A phenylalanine on a surface loop is the landmark of this site on the target, a polymerase nucleotidyl transferase domain-containing protein. Before it runs a helix bearing both hydrophobic and charged side chains, and after it comes a strand. The binder is a helical miniprotein of 64 residues. All structures and outcomes here are a model's predictions, plausible but untested by experiment.

Target sequence: MDERVREIIKRIVEEADPDKVILFGSRAKGEGTKWSDYDICVLKSDRVKRNELEKRIYLKLFGIGVPVDIIVETMDRFEELKGNKFLIYHEIARYGRTIYEK

Starting design: MTEEEYFERLKKVEHDAEIYDLLAEFLMSDPDEDEDESEEAQQERRAILKRIAHGMRAAWRARQ

Modelled complex:
Amino acid sequence: MDERVREIIKRIVEEADPDKVILFGSRAKGEGTKWSDYDICVLKSDRVKRNELEKRIYLKLFGIGVPVDIIVETMDRFEELKGNKFLIYHEIARYGRTIYEK
Amino acid sequence: MTEEEYFERLKKVEHDAEIYDLLAEFLMSDPDEDEDESEEAQQERRAILKRIAHGMRAAWRARQ
């Protein structure tokens, strides 16, 4: 596992205690470079203030040295929305790679 | 604080600790964003967060 991915997971787990973390986007498809964003979907089973938690995770990642983009969603909404081809959840479901699971 | 105001202040920071404090100030200034909103509105909010975080990273790297 990429040491940068390991550190990203550690910080997200410390801040959010997620149920699952999915890497998506170019890095998940094998199309990324060392400068590509890490696109990360953070899933929780419990109700959560998604936008507030996204902000807290961005703060937790301060100084990590790589570009990380964060989406927080609940498991229920992810399952509901993943069939909608106009939403990012469709890409996450189709091409995403689970990098952490409780 | 607005996104434009954030970037204006980011240009003026002198020390790394100020970058973190400014980011924290921006992020905590909008407490009511968990209201139900359309997926389109949420996508726009996420785009703003991405711009803010990437701008912060660029400023941090420039000081290294």

At the start, the binder's second helix covers that phenylalanine, target F62, and nearby L59, while its third helix reaches across target E54, Y58 and D69. Each mutant is made from the working design, the best so far, and compared with it.

## Positions 27 and 33

L to F at position 27, with E to K at position 33, comes out level in the prediction and is not kept. The ring retains leucine's contacts with target K55 and L59 and adds Y58, to no net benefit. Binder K33 loses glutamate's faint contact with target N51.

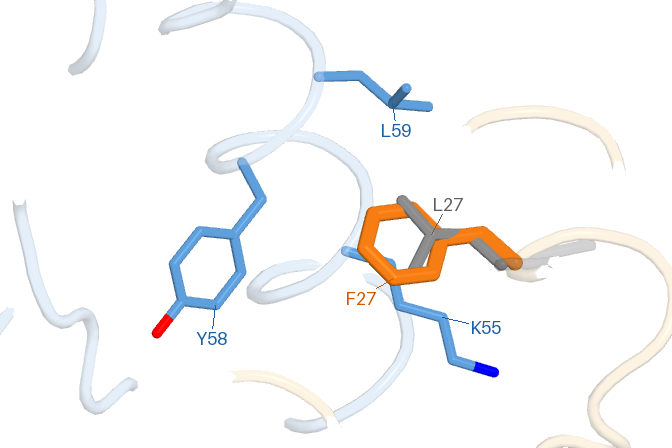
L to F at position 27, with the old side chain gray, the new one orange, and target K55, Y58 and L59 blue. Throughout, dashed lines are the polar contacts of just the one model drawn; only those that persist from model to model count as bonds in the text.

## Position 30

D to Q at position 30 comes out ahead in the prediction and is kept. Either side chain only grazes target K55, but binder E33 gains hydrogen bonds to the backbone of target R50 and N51. Removing a charge may let this acidic binder loop settle differently.

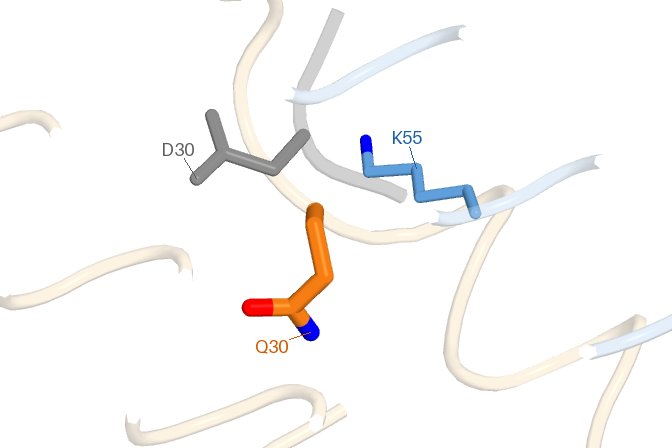
D to Q at position 30, beside target K55.

## Position 15

With H to T at position 15, the mutant comes out ahead and becomes the working design. Neither residue holds a contact with the target, yet binder D16 now meets target F62, and binder W60 meets target G65. Threonine may help by capping the start of the second helix.

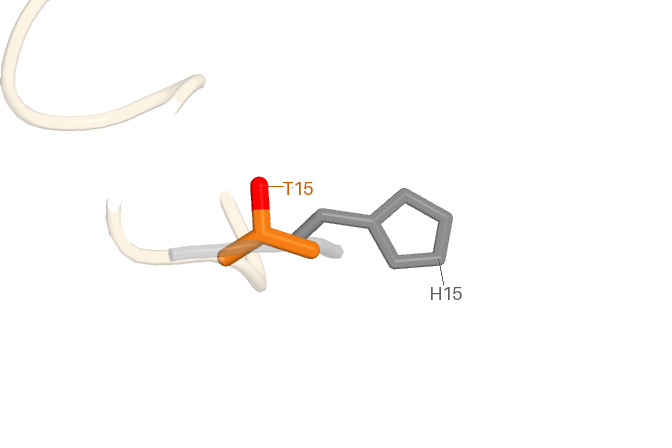
H to T at position 15, with no target residue near enough to draw.

## Position 54

The prediction puts H to D at position 54 ahead, and it is carried forward. Histidine has no lasting contact in the working design, and aspartate only skims target P67. The benefit may be indirect, since binder K50 now lies against target V68 and hydrogen-bonds to its backbone.

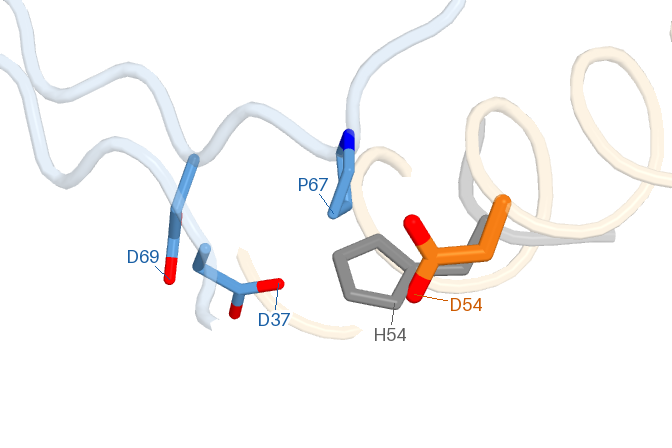
H to D at position 54, near target D37, P67 and D69.

## Position 61

R to D at position 61 comes out far behind and is dropped. Arginine's hydrogen bond to the backbone of target G65 disappears, and binder R57 and W60 also leave that glycine. Aspartate, a poor helix former whose charge is unfavorable near a helix's C-terminus, may unsettle this end.

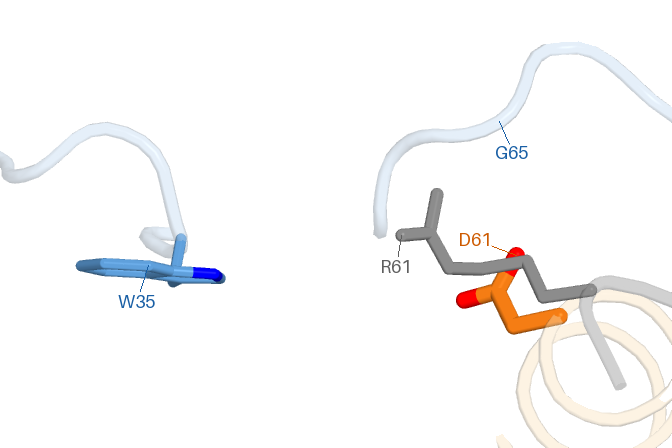
R to D at position 61, with target W35 and G65.

## Positions 30 and 33

Pairing Q to H at position 30 with E to L at position 33 leaves the mutant behind, so neither stays. The backbone of binder H30 bonds to target K55, but L33 gives up glutamate's contacts with target K49 and R50. Binder K50 also loses target V68. The cost cannot be assigned to either replacement alone.

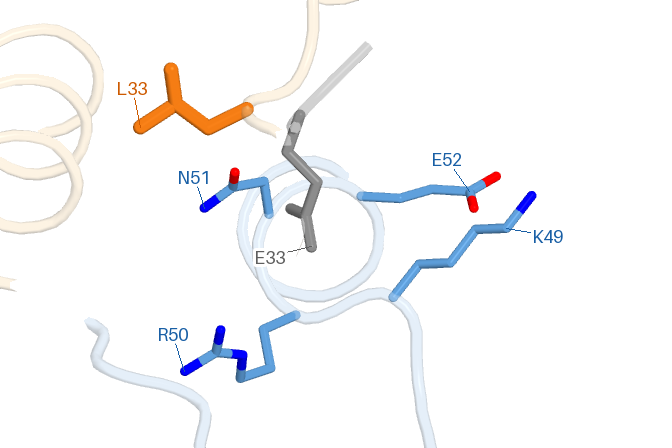
E to L at position 33, beside target K49, R50, N51 and E52.

## Position 42

Q to R at position 42 comes out even, and the working design stands. Where glutamine makes only glancing contact, arginine forms a salt bridge with target E54 and bonds to the backbone of target V72. Binder R46 surrenders those same partners and turns to target D69 and I70, so the exchange may add little overall.

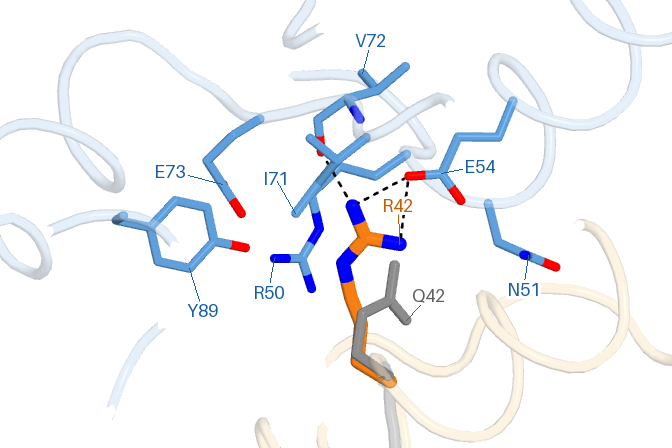
Q to R at position 42, among target R50, E54, V72 and Y89.

## Positions 42 and 61

Together, Q to R at position 42 and R to L at position 61 come out ahead in the prediction, and both are kept. Binder R42 and R46 rearrange as before, while L61 merely brushes target G65. Since R42 alone ties, leucine appears to tip the balance. The old hydrogen bond to target G65 seems dispensable, and leucine's preference for helices may distinguish it from aspartate.

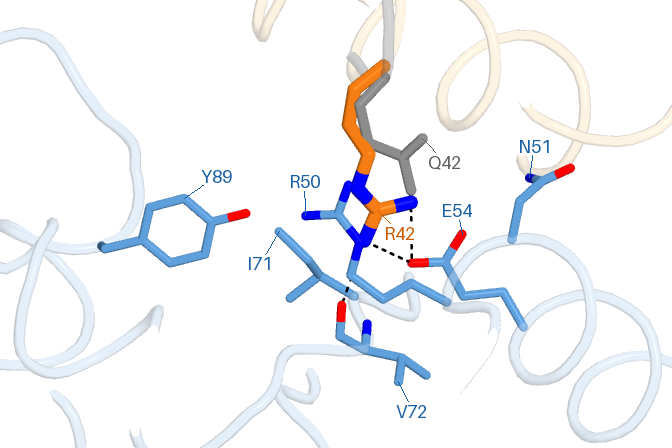
Q to R at position 42, facing target R50, E54 and V72.

## Positions 20 and 33

Y to M at position 20 plus E to A at position 33 yields a tie, and neither is adopted. Methionine keeps target F62 but loses L59. Alanine still touches target N51, without glutamate's hydrogen bonds to the target backbone, which suggests that those bonds are not essential.

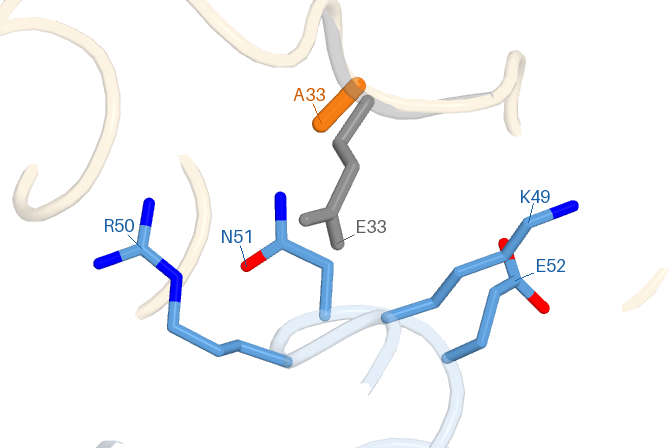
E to A at position 33, near target K49, R50, N51 and E52.

## Position 19

I to V at position 19 makes no real difference in the prediction, so isoleucine stays. Both rest against target F62, which apparently accepts the smaller branched side chain just as well.

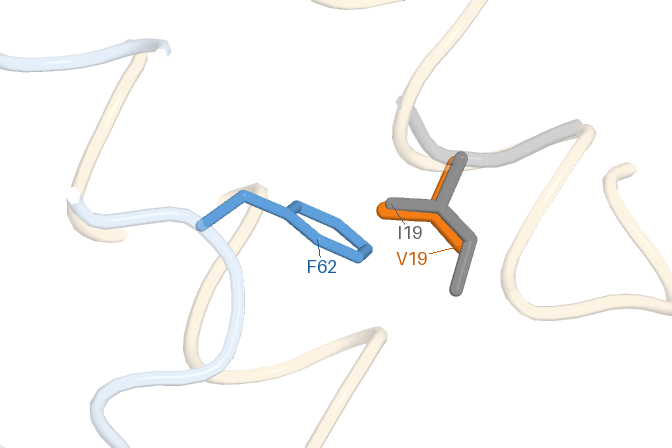
I to V at position 19, beside target F62.

## Positions 27 and 52

The mutant with L to M at position 27 and I to A at position 52 comes out ahead and becomes the working design. Flexible methionine stays against target K55, gains a backbone hydrogen bond to it, and trades target L59 for Y58. Binder A24 takes up target L59. Position 52 has no stable target contact either way, but its contribution cannot be separated out.

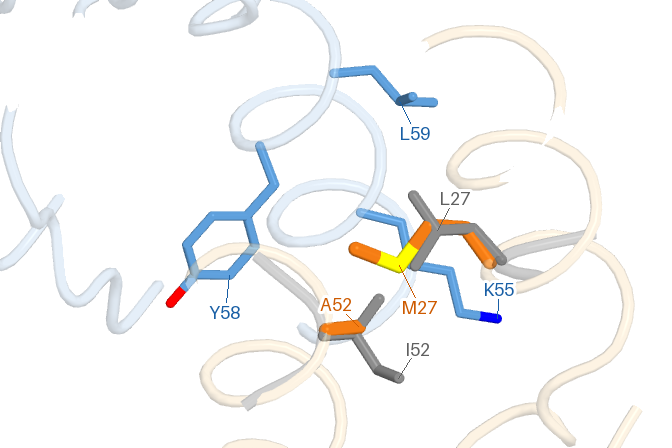
L to M at position 27 and I to A at position 52, with target K55, Y58 and L59.

## Position 46

R to A at position 46 falls behind in the prediction and is dropped. Arginine lies along target E54 and I71, forms a salt bridge with D69 and bonds to the backbone of I70. Alanine cannot reach this strand, which likely explains the loss.

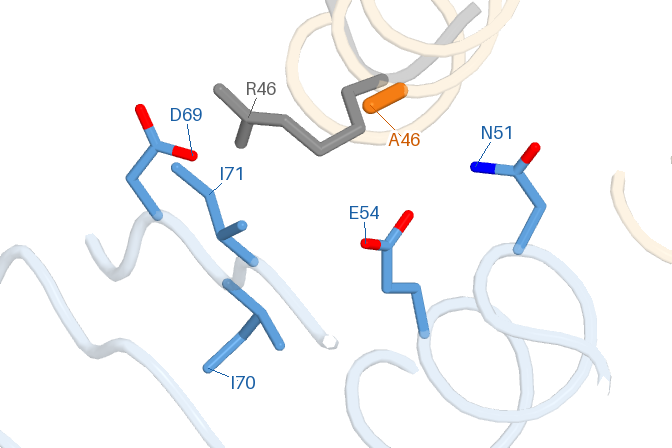
R to A at position 46, with target E54, D69, I70 and I71.

## Position 20

Y to F at position 20 comes out level, and tyrosine remains. Both rings cover target L59 and F62, so the hydroxyl seems to add little on this hydrophobic patch.

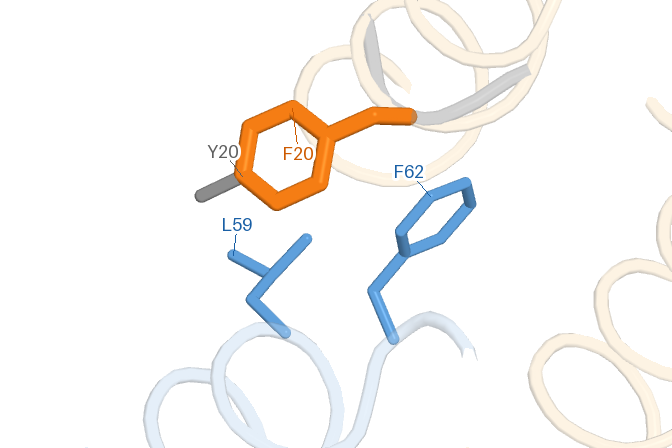
Y to F at position 20, beside target L59 and F62.

## Positions 32 and 49

Combining D to I at position 32 with L to V at position 49 leaves the prediction about unchanged, and neither is kept. Isoleucine removes a negative charge near target E52, while valine preserves leucine's contacts with target K55 and Y58. Binder Q30 loses its backbone bond to target K55, perhaps offsetting any relief.

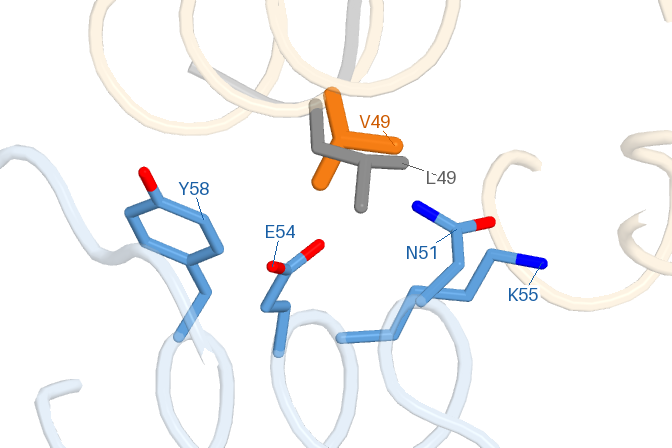
L to V at position 49, near target K55 and Y58.

## Positions 33 and 54

E to W at position 33, with D to F at position 54, comes out far behind and is discarded. Tryptophan loses the salt bridge to target R50 and the bond to the backbone of target N51. Phenylalanine meets target P67 and removes a like charge near target D37, but binder K50 leaves target V68. Either bulky ring could be disturbing these largely polar contacts.

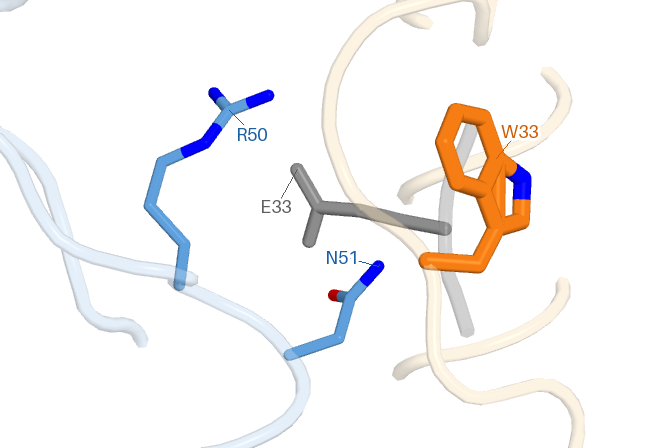
E to W at position 33, beside target R50 and N51.

## Position 46 again

R to E at position 46 comes out behind, so arginine stays. Glutamate loses the bonds to target D69 and I70 and places a negative charge beside target E54. As with alanine, the likely cost is the missing long, positive side chain between these acids.

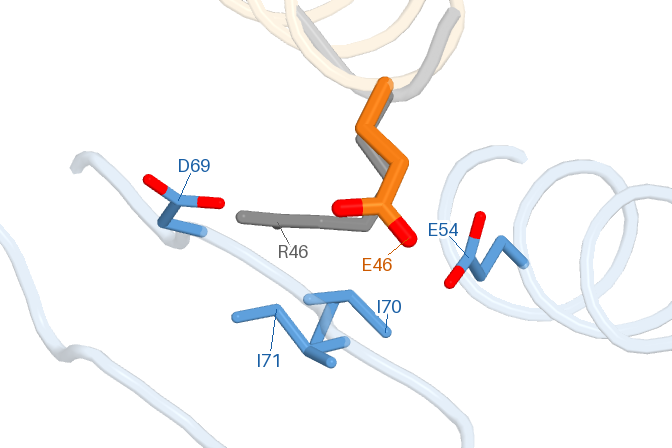
R to E at position 46, among target E54, D69, I70 and I71.

## Position 57

For R to E at position 57 the prediction is a draw, and the replacement is not kept. Arginine lies along target G65, V66 and P67, whereas glutamate hydrogen-bonds to the backbone of target G63, I64 and G65. Binder K50 loses its bond to target V68. One way of holding the loop seems to substitute for the other.

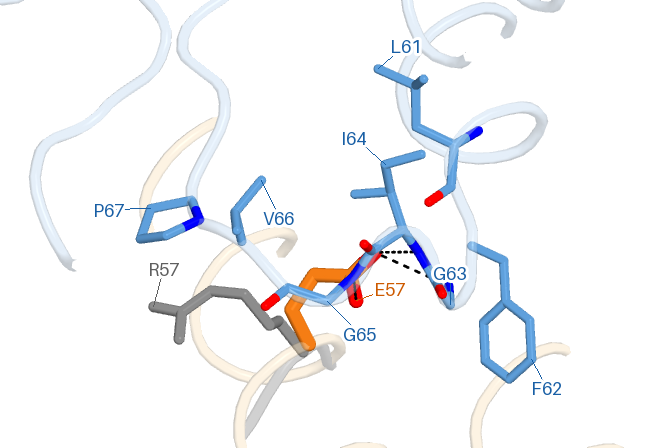
R to E at position 57, along target G63, I64, G65, V66 and P67.

## What the target wants

The best design overall is the mutant made at positions 27 and 52, which comes out far ahead of the start in the prediction. It carries T15, M27, Q30, R42, A52, D54 and L61.

Final design: MTEEEYFERLKKVETDAEIYDLLAEFMMSQPDEDEDESEEARQERRAILKRAADGMRAAWLARQ

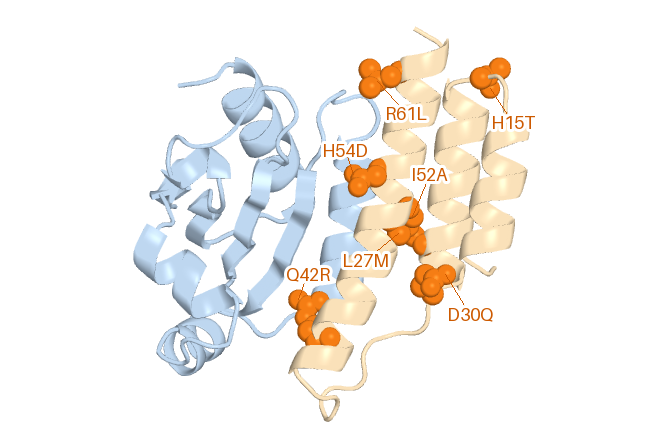
The final complex, with the target pale blue, the binder pale orange, and side chains that differ from the start as orange spheres.

The predictions favor hydrophobic cover over target Y58, L59 and F62, supplied by binder positions 19, 20, 23, 24, 27, 49, 53, 56 and 60. Modest hydrophobic replacements are tolerated at 19, 20 and 49, and M27 is favored in combination with A52.

Along the target strand, they favor arginine at binder position 46, reaching target D69 and I70, flanked by binder R42 at target E54 and binder K50 at target D37 and V68. At the margins, they favor threonine at binder position 15, neutral glutamine at 30, aspartate at 54 and, alongside R42, leucine at 61, although these side chains make little direct contact.

The choices to avoid in the binder, by the same predictions, are alanine or glutamate at 46, H30 paired with L33, and above all aspartate at 61 or the bulky pair W33 and F54.